Researcher: The target is a bacterial protein with an ArsR-type helix-turn-helix domain, and the binder is a nanobody, numbered sequentially rather than by an antibody scheme.

Target: MKERDFKKLTNLFKALADENRLTMLSYICQCQTKGSRANVGSLASCCDIDFSVVSRHLSKLKSAGVLRAQKEGKEVFYNLEGKEIAKQLRALADFIEKANCC

Starting nanobody: EVQLVESGGGVVQPGGSLRLSCAASGSTFSISNMAWYRQAPGKQRELVALITKSRRINSADSVKGRFTISRVNAKDTVYLQMNSLRPEDTALYYCYMIVQIGLIFYDYWGQGTLVTVSS

Here is the predicted structure of the unmutated complex.
Amino acid sequence: MKERDFKKLTNLFKALADENRLTMLSYICQCQTKGSRANVGSLASCCDIDFSVVSRHLSKLKSAGVLRAQKEGKEVFYNLEGKEIAKQLRALADFIEKANCC
Amino acid sequence: EVQLVESGGGVVQPGGSLRLSCAASGSTFSISNMAWYRQAPGKQRELVALITKSRRINSADSVKGRFTISRVNAKDTVYLQMNSLRPEDTALYYCYMIVQIGLIFYDYWGQGTLVTVSS
């Protein structure tokens, strides 16, 4: 793993270090599995999250590369960058195991 | 299995009032978020109001000050009090319930109750 990889992981962990953002991520993941899509309204309905802060949470997840936004007409839909996140997490796990740190 | 049964729809004159009720079956109502959606002919379904398990409330701008969502957990029932009704409120109104159990979300829709506002 390179220094840039740790920087990406740090940003990922900062974005995920919030119970509300993890709940939103779980909901978005299930939407993708079901072939449905998440927007601000559905996130406000799914989750006990203050409606006024939903957009701020989405912005933090998007800035960290956790979510991708897709505009269709007047609606914005959010998708999880699941393969990229999983790749980063697996790379860290492999590094720890190969380094024999434990 | 959760079932949602709406009631209270009907025909009313402009300026009138209606109270919608939605009774939920099953044991998860108290930990669920509840909402009312509506769909007018030729329109997309839209969120009208929601009330979370912690009783946080959000309403569409078009109904603020006129519609009030509430819940009575002892009755497994969510309500929508609709005042100062307008013809543009005419729609099929749907009860919606969503609950998180562990990491999994389960959601349920009612069959809808028709509200018609006409002179």

Where is the site?

Modeller: It spans the target's helical residues from T23 to K34 and G41 to C46, and the loop from C47 to F51. Every structure and binding verdict here is a computed prediction, not a measurement.

Researcher: Edits are always to the binder. What does T52->M in CDR2 do? The threonine hydrogen-bonds to the target's D48.

Modeller: It is predicted to be harmless, and is not kept. Methionine loses that bond but lies against the target's C47 and D48, perhaps an even trade.

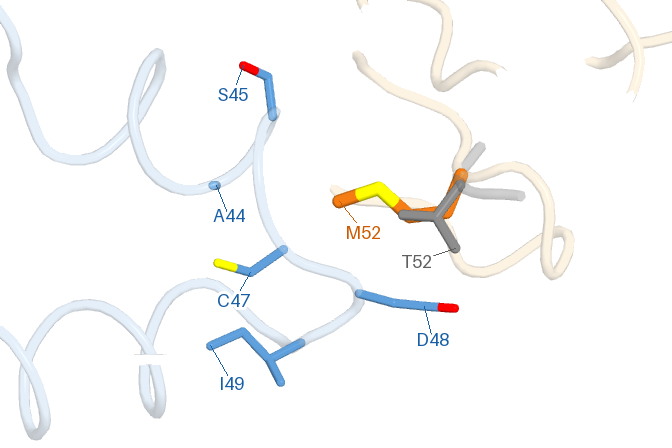
T52->M near the target's C47 and D48, with the old side chain gray, the new one orange and target residues blue. Throughout, dashed lines are the polar contacts of just the one model drawn; the discussion ignores those that don't recur across predictions.

Researcher: What about T52->M + Q100->W? In CDR3, Q100 only grazes the target's T23.

Modeller: That is a large predicted gain, and this design becomes the parent sequence. Tryptophan rests against the target's T23, Y27 and C46. Since methionine alone changes little, the gain probably comes from the broad ring covering surface that glutamine leaves exposed.

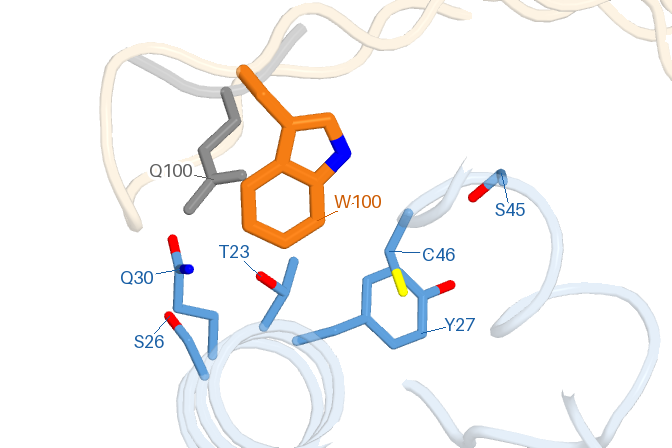
Q100->W with the target's T23, Y27 and C46.

Researcher: And L50->A? This CDR2 leucine sits against the target's A44 and S45.

Modeller: The design is predicted to bind more tightly, so the edit is carried forward. Alanine still meets S45, and the binder's framework Y37 now hydrogen-bonds to that serine. The binder's N33 shifts its hydrogen bond from the target's S45 backbone to that of C46. Less bulk may let the helix settle closer.

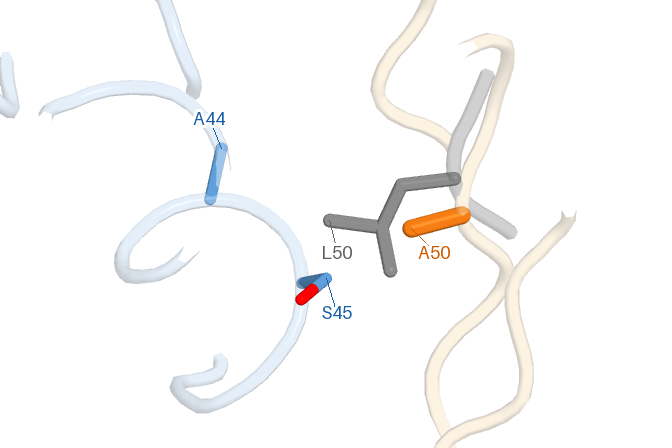
L50->A beside the target's A44 and S45.

Researcher: How does A50->P + I104->T fare? A50 contacts the target's S45, and I104 in CDR3 leans on its Q30.

Modeller: It is far less likely to bind, by the model, and is dropped. Proline still meets S45, but threonine hardly reaches Q30, and the binder's N58 loses its hydrogen bond to the target's A44 backbone. Either edit could be responsible.

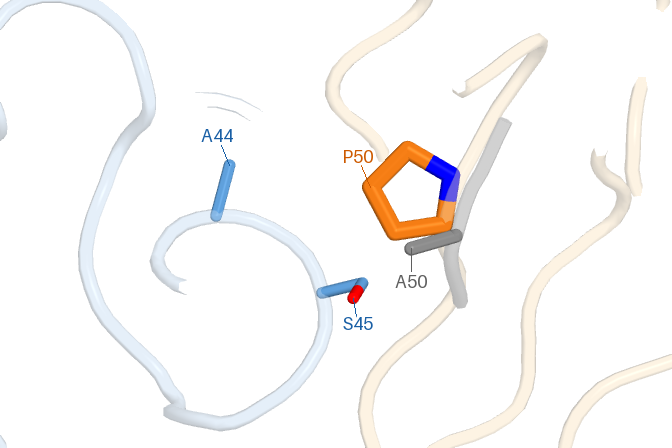
A50->P beside the target's A44 and S45.

Researcher: What of L103->V + I104->W in CDR3? L103 makes backbone hydrogen bonds to the target's S26 and Q30, and I104 touches Q30.

Modeller: Together they give a predicted gain and enter the parent sequence. Valine keeps the backbone bonds, tryptophan lies against Q30, and the binder's F105 now reaches the target's C31. The loop may fit the helix better, though neither edit can take sole credit.

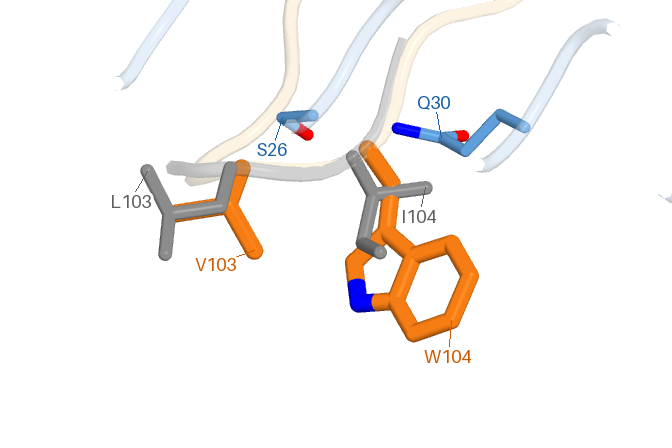
L103->V + I104->W with the target's S26 and Q30.

Researcher: Suppose the edits are M52->T + W104->I. M52 touches the target's S45, C47 and D48, and W104 its Q30.

Modeller: That design is predicted to bind much more weakly, so both residues stay. Threonine regains its D48 hydrogen bond but gives up S45 and C47. Isoleucine still meets Q30, while the binder's F105 loses the target's C31. Reduced coverage may explain it, but the two effects cannot be separated.

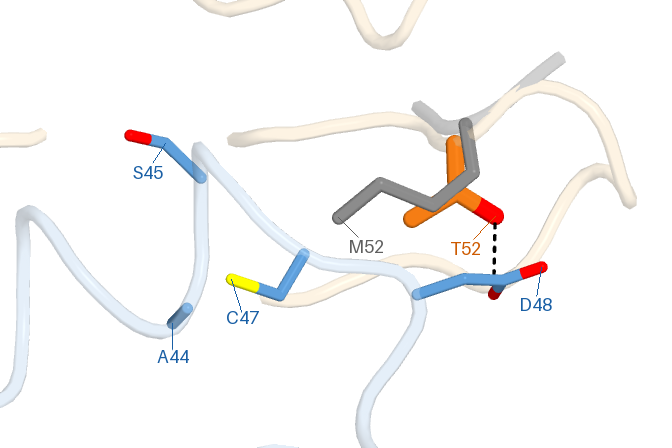
M52->T near the target's S45, C47 and D48.

Researcher: What happens with Y96->T + F105->H in CDR3? Y96 brushes the target's S45. F105 lies against its Y27, Q30, C31 and K34, with a backbone hydrogen bond to Q30.

Modeller: The pair is predicted to be harmful and is set aside. Threonine makes no lasting contact. Histidine adds hydrogen bonds to Q30 and K34 but loses the close fit against C31 and K34. This patch may prefer a nonpolar ring, although the threonine could also contribute.

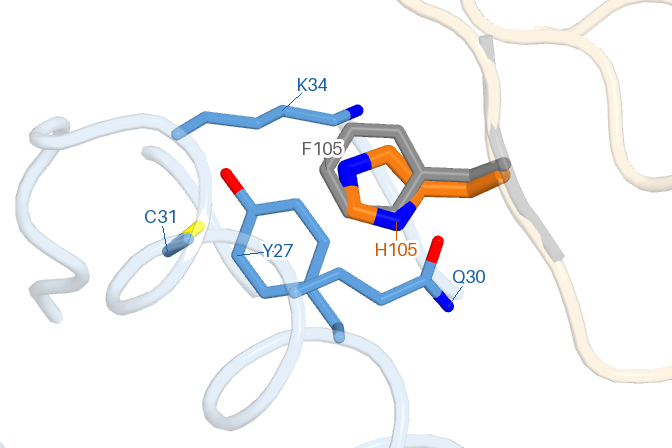
F105->H with the target's Y27, Q30, C31 and K34.

Researcher: And A50->P alone, where alanine meets the target's S45?

Modeller: It brings a large predicted loss by itself, so alanine stays. Proline retains S45, but the binder's L47 and N58 lose contacts with the target's A44, and M52 loses C47. Proline restricts the backbone and lacks an amide hydrogen, so it plausibly distorts the strand leading into CDR2.

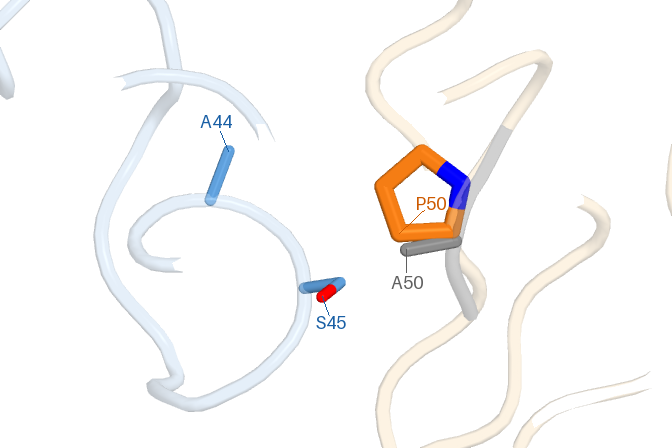
A50->P alone, with the target's A44 and S45.

Researcher: What does W100->P do? The tryptophan covers the target's T23, S26 and Y27 and hydrogen-bonds to its C46 backbone.

Modeller: The design is less likely to bind, by the model, and is not kept. Proline holds no steady contact with the target. Like glutamine, it presumably cannot fill the space that tryptophan occupies.

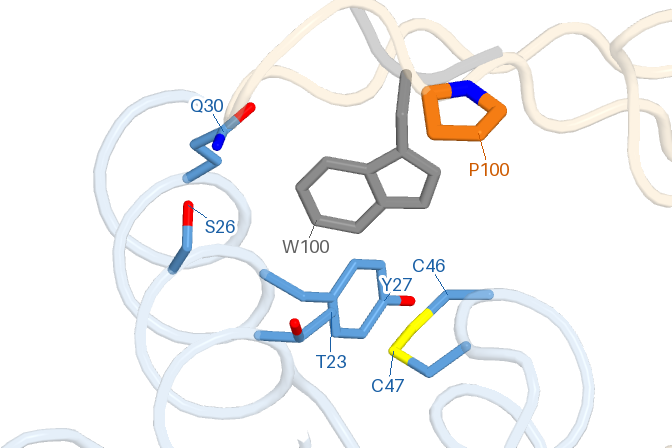
W100->P with the target's T23, S26, Y27 and C46.

Researcher: How about Y96->L? The tyrosine only skims the target's S45.

Modeller: Predicted binding is about the same, and the parent sequence stands. Leucine is just as marginal at S45, suggesting that the tyrosine's ring and hydroxyl add little.

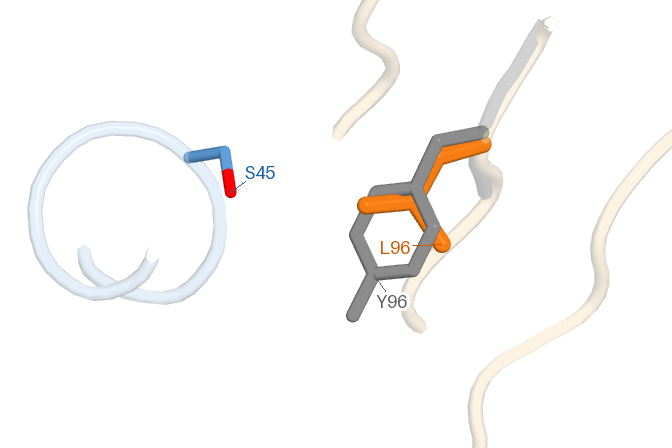
Y96->L near the target's S45.

Researcher: And S54->T + I98->V? S54 in CDR2 hydrogen-bonds to the target's D48, while I98 in CDR3 contacts its Y27 and C46.

Modeller: There is no clear predicted gain or loss, so neither is kept. Threonine preserves the bond and adds contact with D48, while the shorter valine keeps C46 but loses Y27. These changes may be minor, or may cancel.

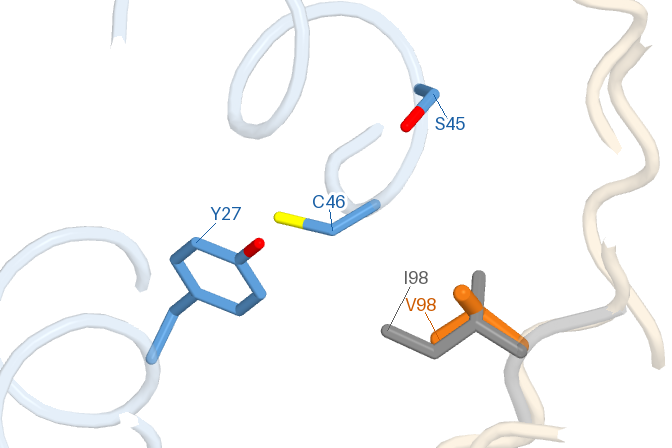
I98->V with the target's Y27 and C46.

Researcher: What about S59->M, in CDR2? The serine scarcely reaches the target's F51.

Modeller: It is predicted to be harmless and is left out. Methionine gets no better hold on F51, so this position appears peripheral.

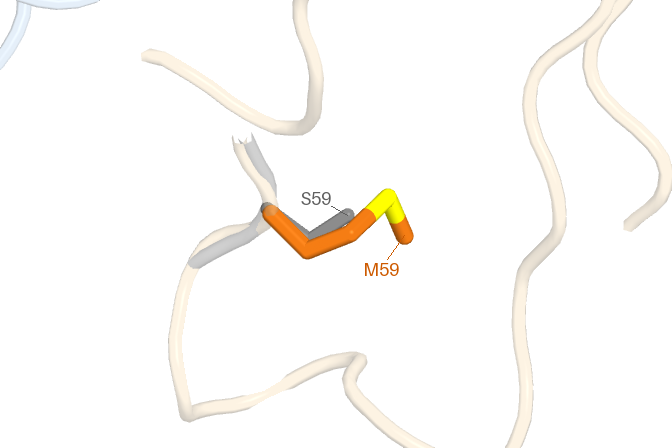
S59->M, with no target residue close enough to be drawn.

Researcher: What comes of R56->H? This CDR2 arginine forms salt bridges with the target's D48 and D50.

Modeller: The design is about as likely to bind, by the model, and arginine stays. Histidine gives up the salt bridges but touches and hydrogen-bonds to D50. The binder's N58 also gains contact with D50, and its framework Q44 with the target's F77, which may compensate.

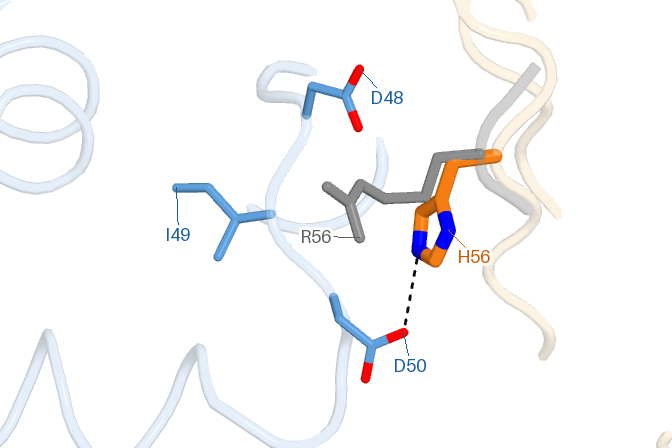
R56->H with the target's D48 and D50.

Researcher: And F105->W + D107->W? F105 sits among the target's Y27, Q30, C31 and K34, and D107, also in CDR3, forms a salt bridge with K34.

Modeller: This design is predicted to bind more weakly and is dropped. W105 extends to the target's T23, S26 and C46, while W107 covers Y27, Q30, C31 and K34. The salt bridge goes, and the binder's W100 loses S26. Crowding or the missing charge pair may outweigh the added contact.

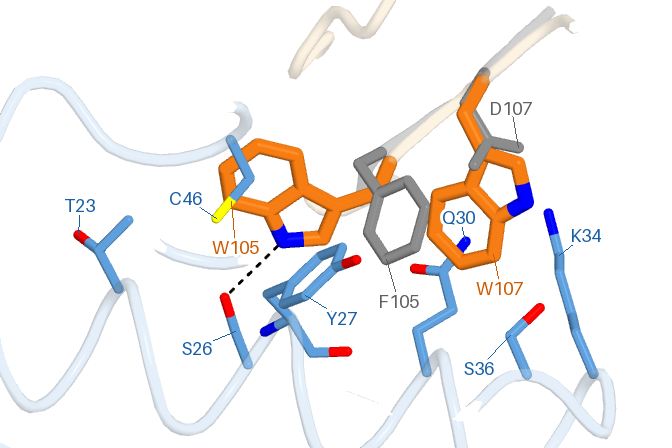
F105->W + D107->W with the target's T23, Y27, Q30, K34 and C46.

Researcher: What does S54->R do, where serine hydrogen-bonds to the target's D48?

Modeller: Predicted binding is essentially unchanged, and serine stays. Despite its opposite charge, arginine only grazes D48, so the serine's bond seems dispensable.

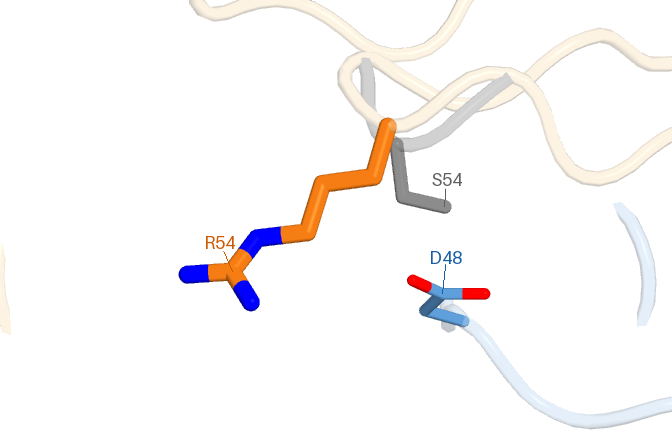
S54->R near the target's D48.

Researcher: How does F105->S + D107->Y fare? Again, F105 covers the target's Y27, Q30, C31 and K34, and D107 pairs with K34.

Modeller: It is a large predicted loss and is not kept. S105 hydrogen-bonds to Q30 and K34 but no longer covers the patch. Y107 lies against Y27 and K34 and hydrogen-bonds to the target's S36. Those contacts apparently cannot replace the phenyl ring and salt bridge together.

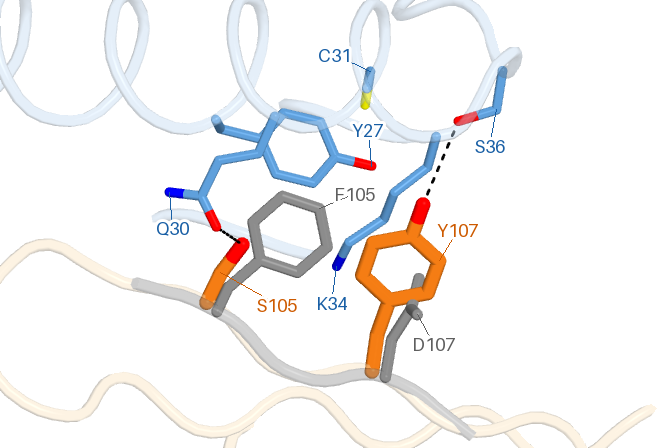
F105->S + D107->Y with the target's Y27, Q30, K34 and S36.

Researcher: Which design is best overall?

Modeller: The one carrying L50->A + T52->M + Q100->W + L103->V + I104->W. It is predicted to bind much more tightly than the start, with a confidently modelled interface.

Its sequence is: EVQLVESGGGVVQPGGSLRLSCAASGSTFSISNMAWYRQAPGKQRELVAAIMKSRRINSADSVKGRFTISRVNAKDTVYLQMNSLRPEDTALYYCYMIVWIGVWFYDYWGQGTLVTVSS

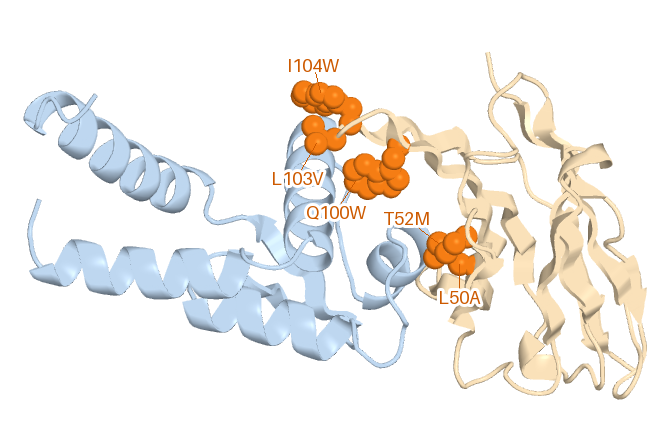
The final complex, with the target pale blue, the binder pale orange and side chains that differ from the start as orange spheres.

Researcher: What does this target want from a binder?

Modeller: The predictions favor a large aromatic at binder position 100, covering the target's T23, S26 and Y27, and a small alanine at 50, against its S45. They also favor M52 by the target's C47, V103 and W104 by its Q30, F105 across its Y27 and C31, and D107 opposite its K34, although the support for these comes from combined edits.

Binder positions 54, 56, 59, 96 and 98 look more forgiving, at least of modest edits or the particular replacements seen here. The predictions argue against proline at 50 or 100, and against designs that trade F105 for a polar residue or replace both F105 and D107. Extra hydrogen bonds or bulk there do not appear to make up for a well-fitted nonpolar ring beside a salt bridge.